The target is a bacterial DUF302 domain-containing protein.

Target sequence: MRKYLSILAGLLFAGVVLAQKGANNMNNQASKFSVDETMGRIEQILQKMDIPVFAKFDHQKNAEEVGLDLRPNQVIVFGSPKVGTKLMQENPAISIELPLKISVWEDKNGKVWTSFPQMEHLASEYGLEKEPVIGKMQELLEKIVNQSTDNNK

Starting minibinder sequence: DNFDPEEEKELLALTLQILAGEETEELKKAIDFILNTDSIEAARKEFREFAKNYLKEQGSPYFGQ

Modelled complex:
């Protein structure tokens, strides 16, 4: 019984650690605004920083075009080719993760969220987590979503 | 208009650090000016002038439209 309880306790602890790490793979932040308004606020911030926007995807509109329903869900793609190129020079495979992206989506309860991958986790998949710019990119993404969702200014 | 000028200055400084990729004395001076000026317009000008001089030489498609 003690031996089984120790094994079970160890498995529960490992499960909690893995769940915590899985929950930390993405930054998910609630927005006080609609998907469209949150997207517009992100664009305004990027414009003030002279960070170019490469693309926006309206997944709800795309779903409608093929006869399917989806709650509001959009993605904005932005970044700097200088920063991206330096990372890709170190490991070209990271190219699939660049440029940076933020997702803005409405859940089944009508709550709006922003999402982006935690940069240390993303970079660790490519052995780049120790690159100094990774932490600064994370901080930039956090500031953008905090201000666009009207949380913590 | 809903953008706090102090938070904007922090974003400008951070963006410039990311774009430069290395910490030079010129970068440090630009960041110090951006963060400490009382004028958001002056901060934006310093950001754009520093970015222009550094990045336009390299032909970045994300600047110099």
């Amino acid at each position: 019984m003690r031996k089984y309880l120790s094994i079970l306790a160890g498995l529960l602890f490992a499960g909690v650690v893995l769940a915590q790490k899985g929950a930390n793979n993405m930054n998910n932040q609630a927005s006080k605004f609609s998907v469209d308004e949150t997207m517009g606020r992100i664009e305004q911030i990027l414009q003030k920083m002279d960070i170019p926007v490469f693309a926006k995807f309206d997944h709800q509109k795309n779903a409608e075009e093929v006869g399917l329903d989806l709650r509001p869900n959009q993605v904005i793609v932005f970044g700097s080719p200088k920063v991206g190129t330096k990372l890709m020079q170190e490991n070209p495979a990271i190219s699939i993760e660049l440029p940076l992206k933020i997702s803005v989506w409405e859940d089944k309860n009508g709550k709006v969220w922003t999402s982006f991958p935690q940069m240390e986790h993303l970079a660790s998949e490519y052995g780049l987590e120790k690159e100094p710019v990774i932490g600064k990119m994370q901080e930039l993404l956090e500031k953008i979503v905090n201000q666009s969702t009207d949380n913590n200014k | 208009d809903n953008f706090d000028p102090e938070e904007e200055k922090e974003l400008l400084a951070l963006t410039l650090q990311i774009l430069a990729g290395e910490e030079t004395e010129e970068l440090k001076k630009a960041i110090d000016f951006i963060l400490n000026t009382d004028s958001i317009e002056a901060a934006r000008k310093e950001f754009r002038e520093f970015a222009k001089n550094y990045l336009k030489e390299q032909g970045s498609p994300y600047f110099g439209q």

All structures here are predicted, and every binding outcome is computed from them rather than measured.

## Round 1: Leu19 and Phe63

What happens when the binder has phenylalanine in place of Leu19 and histidine in place of Phe63? Predicted affinity is about the same, so the starting design stays. In helix 1, Leu19 makes a backbone hydrogen bond to target Lys82, whereas Phe19 lies against Ile51, Gly79, Ser80, Val83 and Leu140, perhaps an even trade. Loop position 63 has no lasting target contact either way.

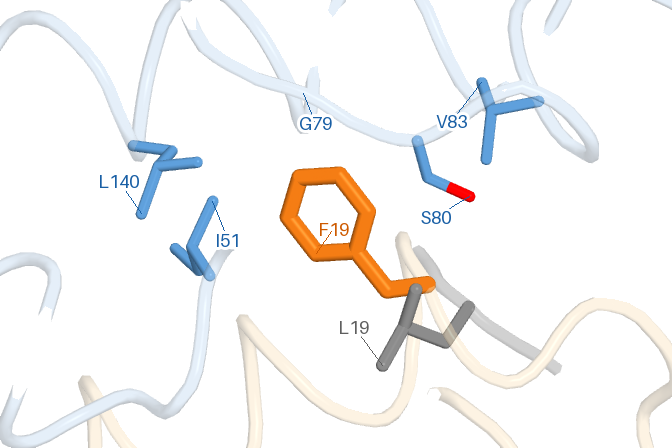
Phenylalanine (orange) in place of Leu19 (gray), with target Ile51, Val83 and Leu140 in blue. Each close-up shows one of several predicted models, with close polar atoms joined by dashes; some don't hold up in repeat predictions, and the text doesn't count them.

## Round 2: Glu7

What does valine in place of Glu7 do in helix 1? Computed binding hardly moves, and the mutation is dropped. Valine still touches target Gln147 but loses glutamate's hydrogen bond to it and the contact with Lys153, suggesting that neither contributes much.

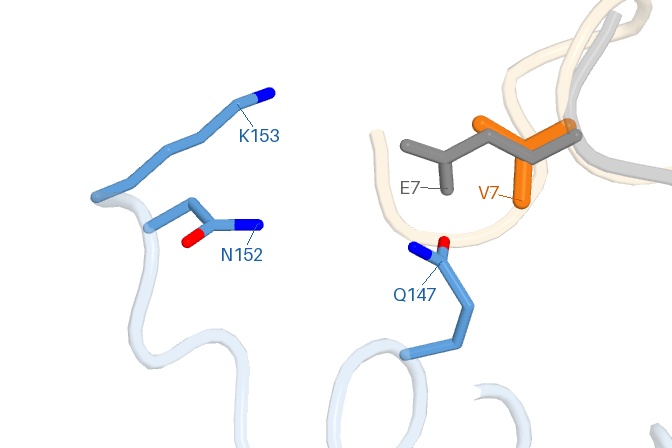
Valine in place of Glu7, with target Gln147, Asn152 and Lys153.

## Round 3: Leu14 and Gln58

How does the binder fare with phenylalanine in place of Leu14 and glutamate in place of Gln58? The pair is expected to hurt. Leu14, in helix 1, nestles among target Lys136, Glu139, Leu140 and Lys143, while Gln58, in helix 3, has no stable contact. A ring may fit poorly at 14, but the variant cannot be placed reliably and neither mutation is tested alone.

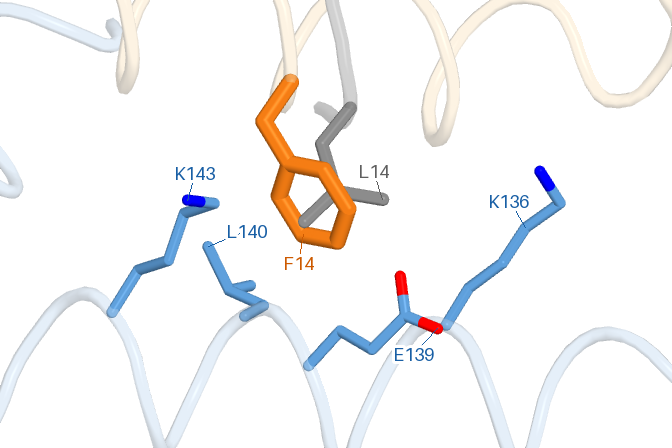
Phenylalanine in place of Leu14, with target Lys136, Glu139, Leu140 and Lys143.

## Round 4: Leu12 and Gln58

What about valine in place of Leu12 and serine in place of Gln58? Predicted affinity is lower. Leu12 reaches from helix 1 to target Met49, and valine may be too short to do so. The new complex is uncertain, however, and the serine could also contribute.

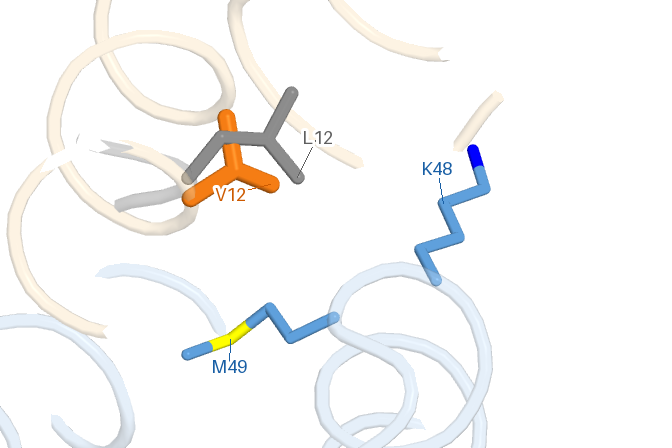
Valine in place of Leu12, with target Lys48 and Met49.

## Round 5: Gln17

Does glutamate in place of Gln17 matter in helix 1? Computed binding is essentially unchanged, so glutamine stays. Both side chains rest against target Lys136, and the added negative charge forms no salt bridge in the model.

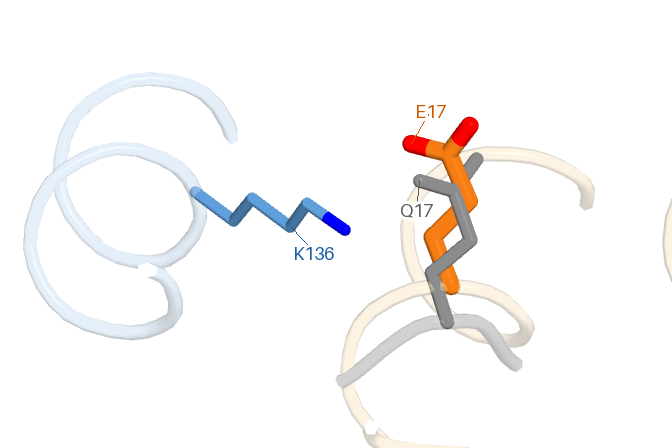
Glutamate in place of Gln17, with target Lys136.

## Round 6: Phe47

How does helix 3 take tryptophan in place of Phe47? The mutation is computed to be unfavorable. Phe47 sits against target Met49 and Asp50, where the larger ring may lack room, though there is no dependable structure of the variant to confirm this.

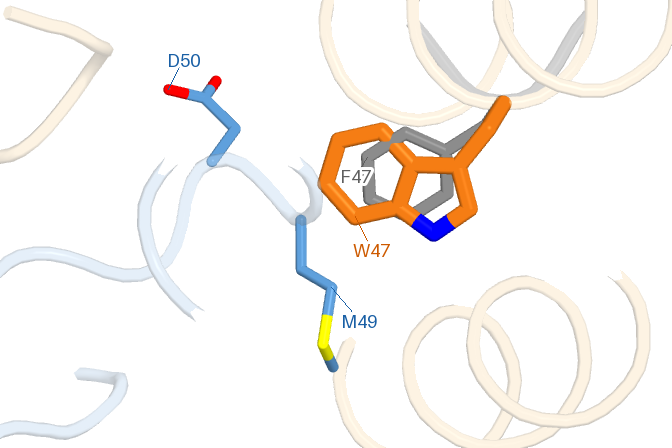
Tryptophan in place of Phe47, with target Met49 and Asp50.

## Round 7: Ala20 and Ser60

What follows from valine in place of Ala20 and leucine in place of Ser60? Computed binding goes up sharply, making this the best design so far. In helix 1, Ala20 only grazes target Lys82 and Lys86, while Val20 makes a backbone hydrogen bond to Lys82. In the loop, Ser60 brushes target Pro81, while Leu60 leans on Lys82, whose long carbon chain suits a nonpolar neighbor.

Binder Tyr62 also leaves target Pro81 and hydrogen-bonds to Asp50, and binder Phe63 meets target Pro52. The loop seems to settle differently, but neither mutation can be credited alone.

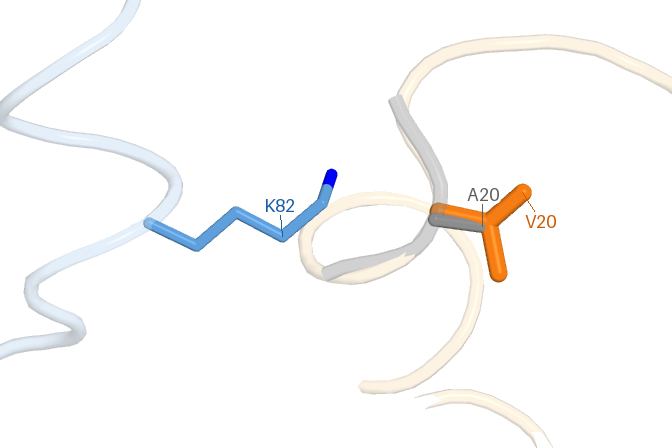
Valine in place of Ala20, with target Lys82.

## Round 8: Leu11 and Tyr62

What is the effect of phenylalanine in place of both Leu11 and Tyr62? Predicted affinity is far lower than for the round 7 design. Leu11, in helix 1, touches target Met49 and Lys143, and a rigid ring may crowd them. Phe62 also lacks the hydroxyl that may supply the hydrogen bond to target Asp50. With no trustworthy model, either cause is possible.

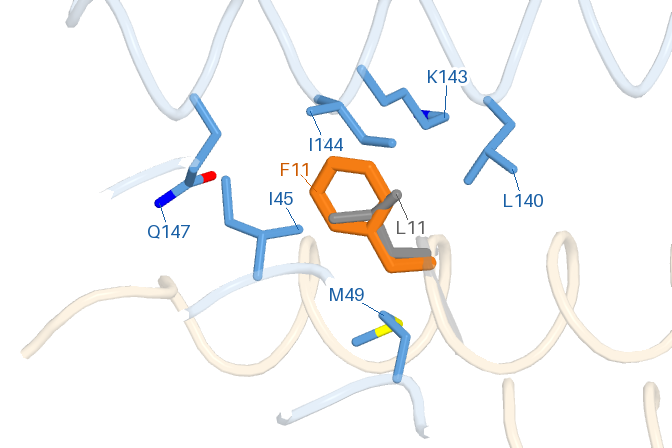
Phenylalanine in place of Leu11, with target Ile45, Met49 and Lys143.

## Round 9: Leu11

And serine in place of Leu11, by itself? This is expected to hurt badly. The variant's position on the target is unresolved, but a small polar side chain probably cannot replace leucine's nonpolar contact with target Met49 and Lys143.

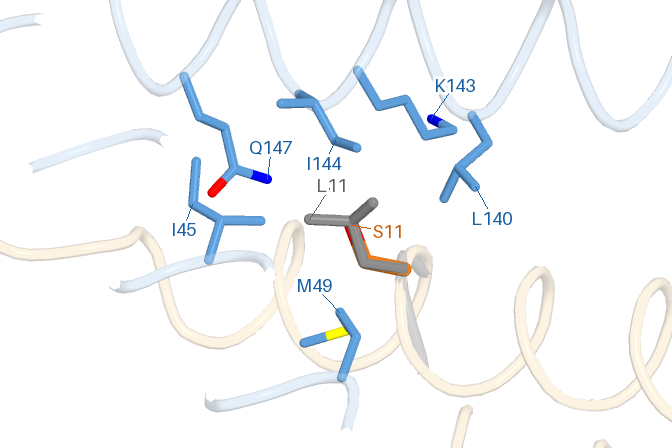
Serine in place of Leu11, overlaid on the earlier pose, with target Met49 and Lys143.

## Round 10: Arg44 and Leu60

What comes of alanine in place of Arg44 and lysine in place of Leu60? Computed binding goes down steeply. Removing Arg44 from helix 3 should ease repulsion with target Lys48, but Lys60 puts a positive charge where leucine meets target Lys82. That could outweigh any relief, although the paired mutations and an unreliable model leave the cause open.

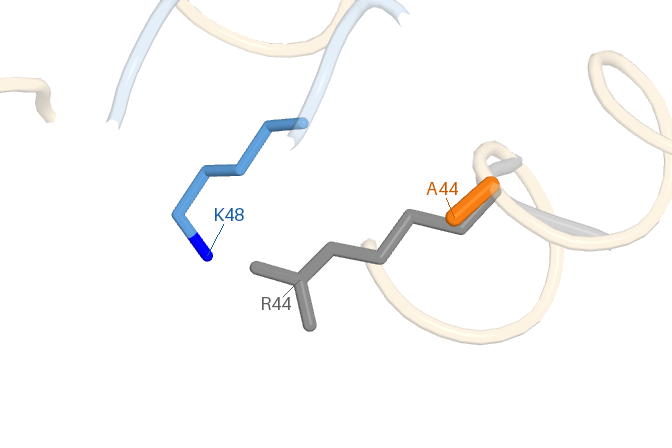
Alanine in place of Arg44, overlaid on the earlier pose, with target Lys48.

## Round 11: Leu12 and Leu14

How do isoleucine in place of Leu12 and lysine in place of Leu14 compare? Together they are computed to be strongly unfavorable. No clear binding arrangement emerges. Lys14 may be repelled by target Lys136 and Lys143, which leucine lies against, and isoleucine's different branching may fit target Met49 less well.

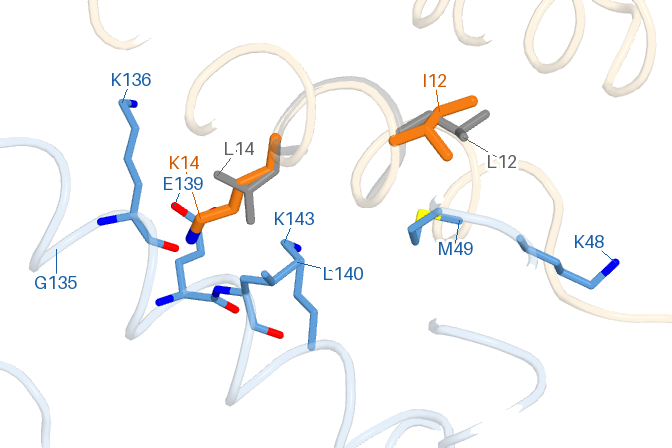
Isoleucine in place of Leu12 and lysine in place of Leu14, overlaid on the earlier pose, with target Met49, Lys136 and Lys143.

## Round 12: Phe3 and Phe63

What if the binder's loops carry leucine in place of Phe3 and tyrosine in place of Phe63? Predicted affinity is higher, and both join the best design so far. Phe3 contacts target Gln44, Ile45 and Lys48, whereas Leu3 contacts Gln147. Tyr63 keeps phenylalanine's contact with target Pro52 but loses Pro81. These shifts do not explain the gain.

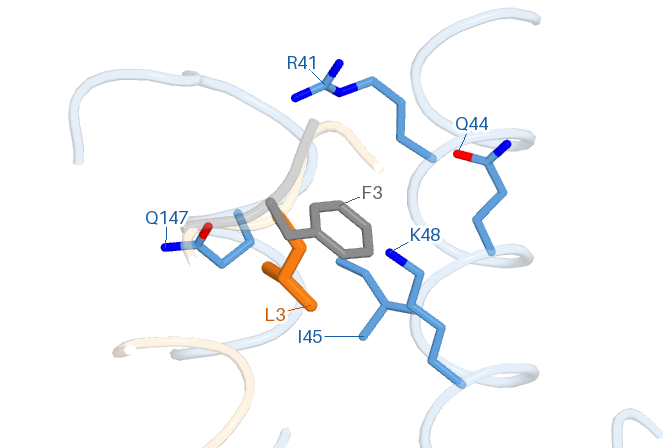
Leucine in place of Phe3, with target Gln44, Ile45, Lys48 and Gln147.

## Round 13: Tyr62

What does glycine in place of Tyr62 do to the loop? Computed binding goes down. The hydrogen bond and packing between position 62 and target Asp50 disappear. Binder Tyr63 now touches that aspartate, but apparently does not compensate.

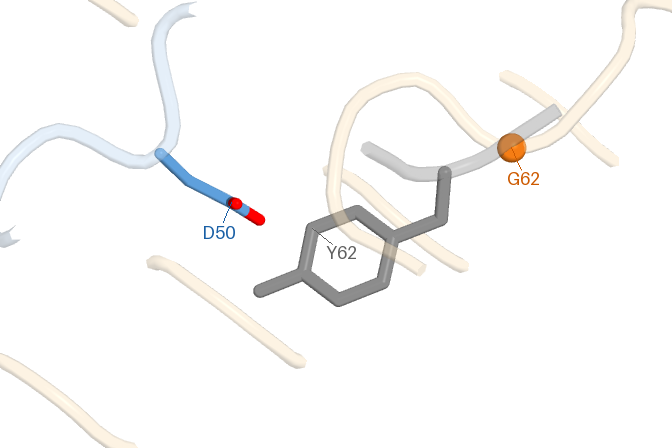
Glycine in place of Tyr62, with target Asp50.

## Round 14: Glu8 and Val20

How does helix 1 respond to glutamine in place of Glu8 and aspartate in place of Val20? Predicted affinity is much lower. Glu8 only skims target Lys48 and Met49, and Val20 here just brushes target Lys82, so the contacts explain little. The variant has no convincing fit, and aspartate's tendency to weaken helices is only a possible cause.

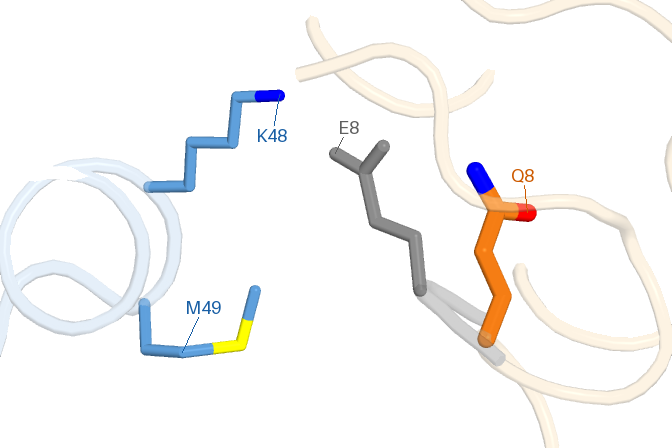
Glutamine in place of Glu8, overlaid on the earlier pose, with target Lys48 and Met49.

## Round 15: Asp1 and Glu10

What about asparagine in place of Asp1 and leucine in place of Glu10? The pair is expected to hurt greatly. Asp1, in the opening loop, forms a salt bridge with target Lys48, and Glu10, in helix 1, forms one with target Lys143. The new structure is doubtful, but neutral residues can keep neither bridge, which plausibly accounts for the loss.

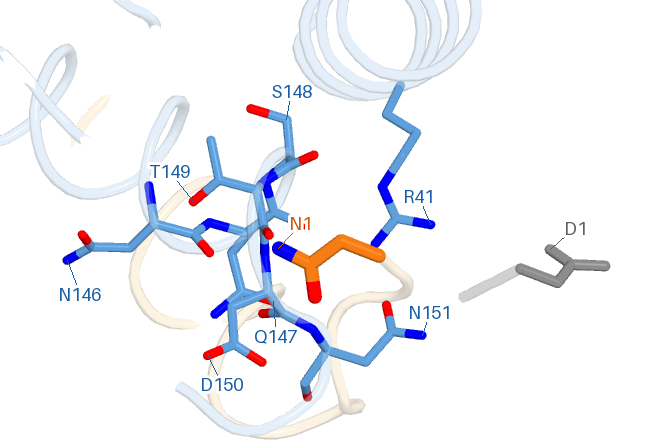
Asparagine in place of Asp1, overlaid on the earlier pose, with target Arg41, Gln147 and Asp150.

## Round 16: Leu11

What happens with methionine in place of Leu11? It is expected to help, and it enters the best design so far. Methionine keeps leucine's contacts with target Met49 and Lys143 and also reaches Ile45, Leu140 and Ile144. Its flexible, unbranched chain probably fills this nonpolar pocket more fully. Binder Glu7 gains a salt bridge to target Lys143, and binder Ile18 gains contact with target Val133 and Met137.

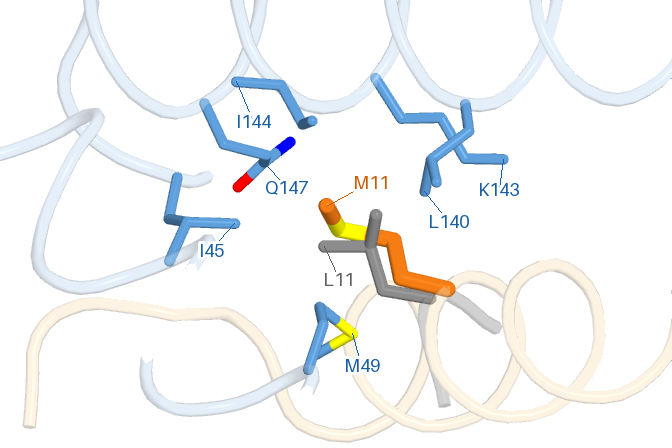
Methionine in place of Leu11, with target Ile45, Met49, Leu140, Lys143 and Ile144.

## Round 17: Met11 and Val20

What results from tyrosine in place of Met11 and tryptophan in place of Val20? The combination is computed to be highly unfavorable. Tyrosine may be too rigid for methionine's pocket, and tryptophan may disturb the backbone hydrogen bond to target Lys82. The prediction is too uncertain to distinguish these possibilities.

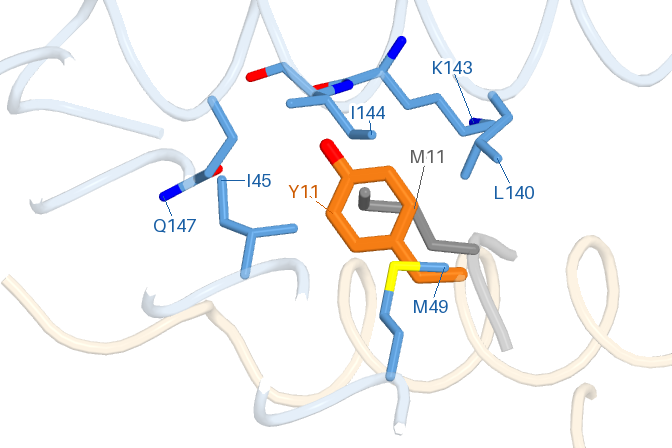
Tyrosine in place of Met11, with target Ile45, Met49, Leu140 and Ile144.

## What the predictions favor

The best design overall comes from round 16. It carries Leu3, Met11, Val20, Leu60 and Tyr63, and its predicted affinity is far higher than the starting design's, with a confidently modelled interface.

Final sequence: DNLDPEEEKEMLALTLQILVGEETEELKKAIDFILNTDSIEAARKEFREFAKNYLKEQGLPYYGQ

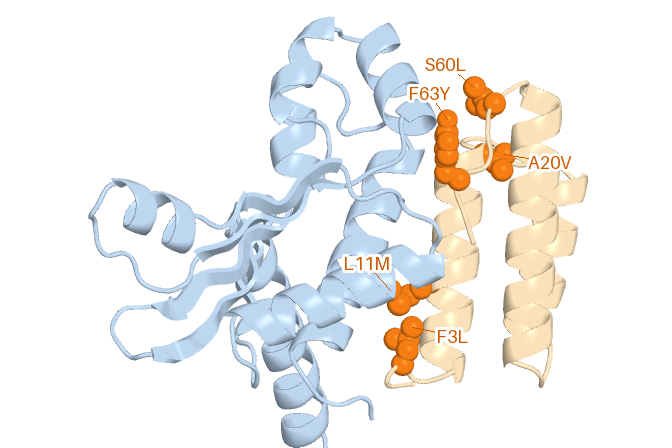
The final complex, with the target pale blue, the binder pale orange and side chains that differ from the start as orange spheres.

The predictions favor a nonpolar face on binder helix 1. Position 11 does best with flexible methionine and poorly with serine. Leu12 covers target Met49, while Leu14 and Ile18 meet the target helix around Lys136 and Leu140. At the edges, the binder's acidic Asp1 and Glu10 pair with target Lys48 and Lys143, whereas positions 7 and 17 tolerate the mutations tried.

Around target Lys82, the favored combination is binder Val20 with Leu60. Beside target Asp50, the binder is predicted to do better with phenylalanine than tryptophan at 47, and with tyrosine than glycine at 62. Paired mutations also argue, less directly, against rings at 11 or 14, β-branched residues at 12, lysine at 14 or 60, aspartate or tryptophan at 20, and removing the negative charges at both 1 and 10.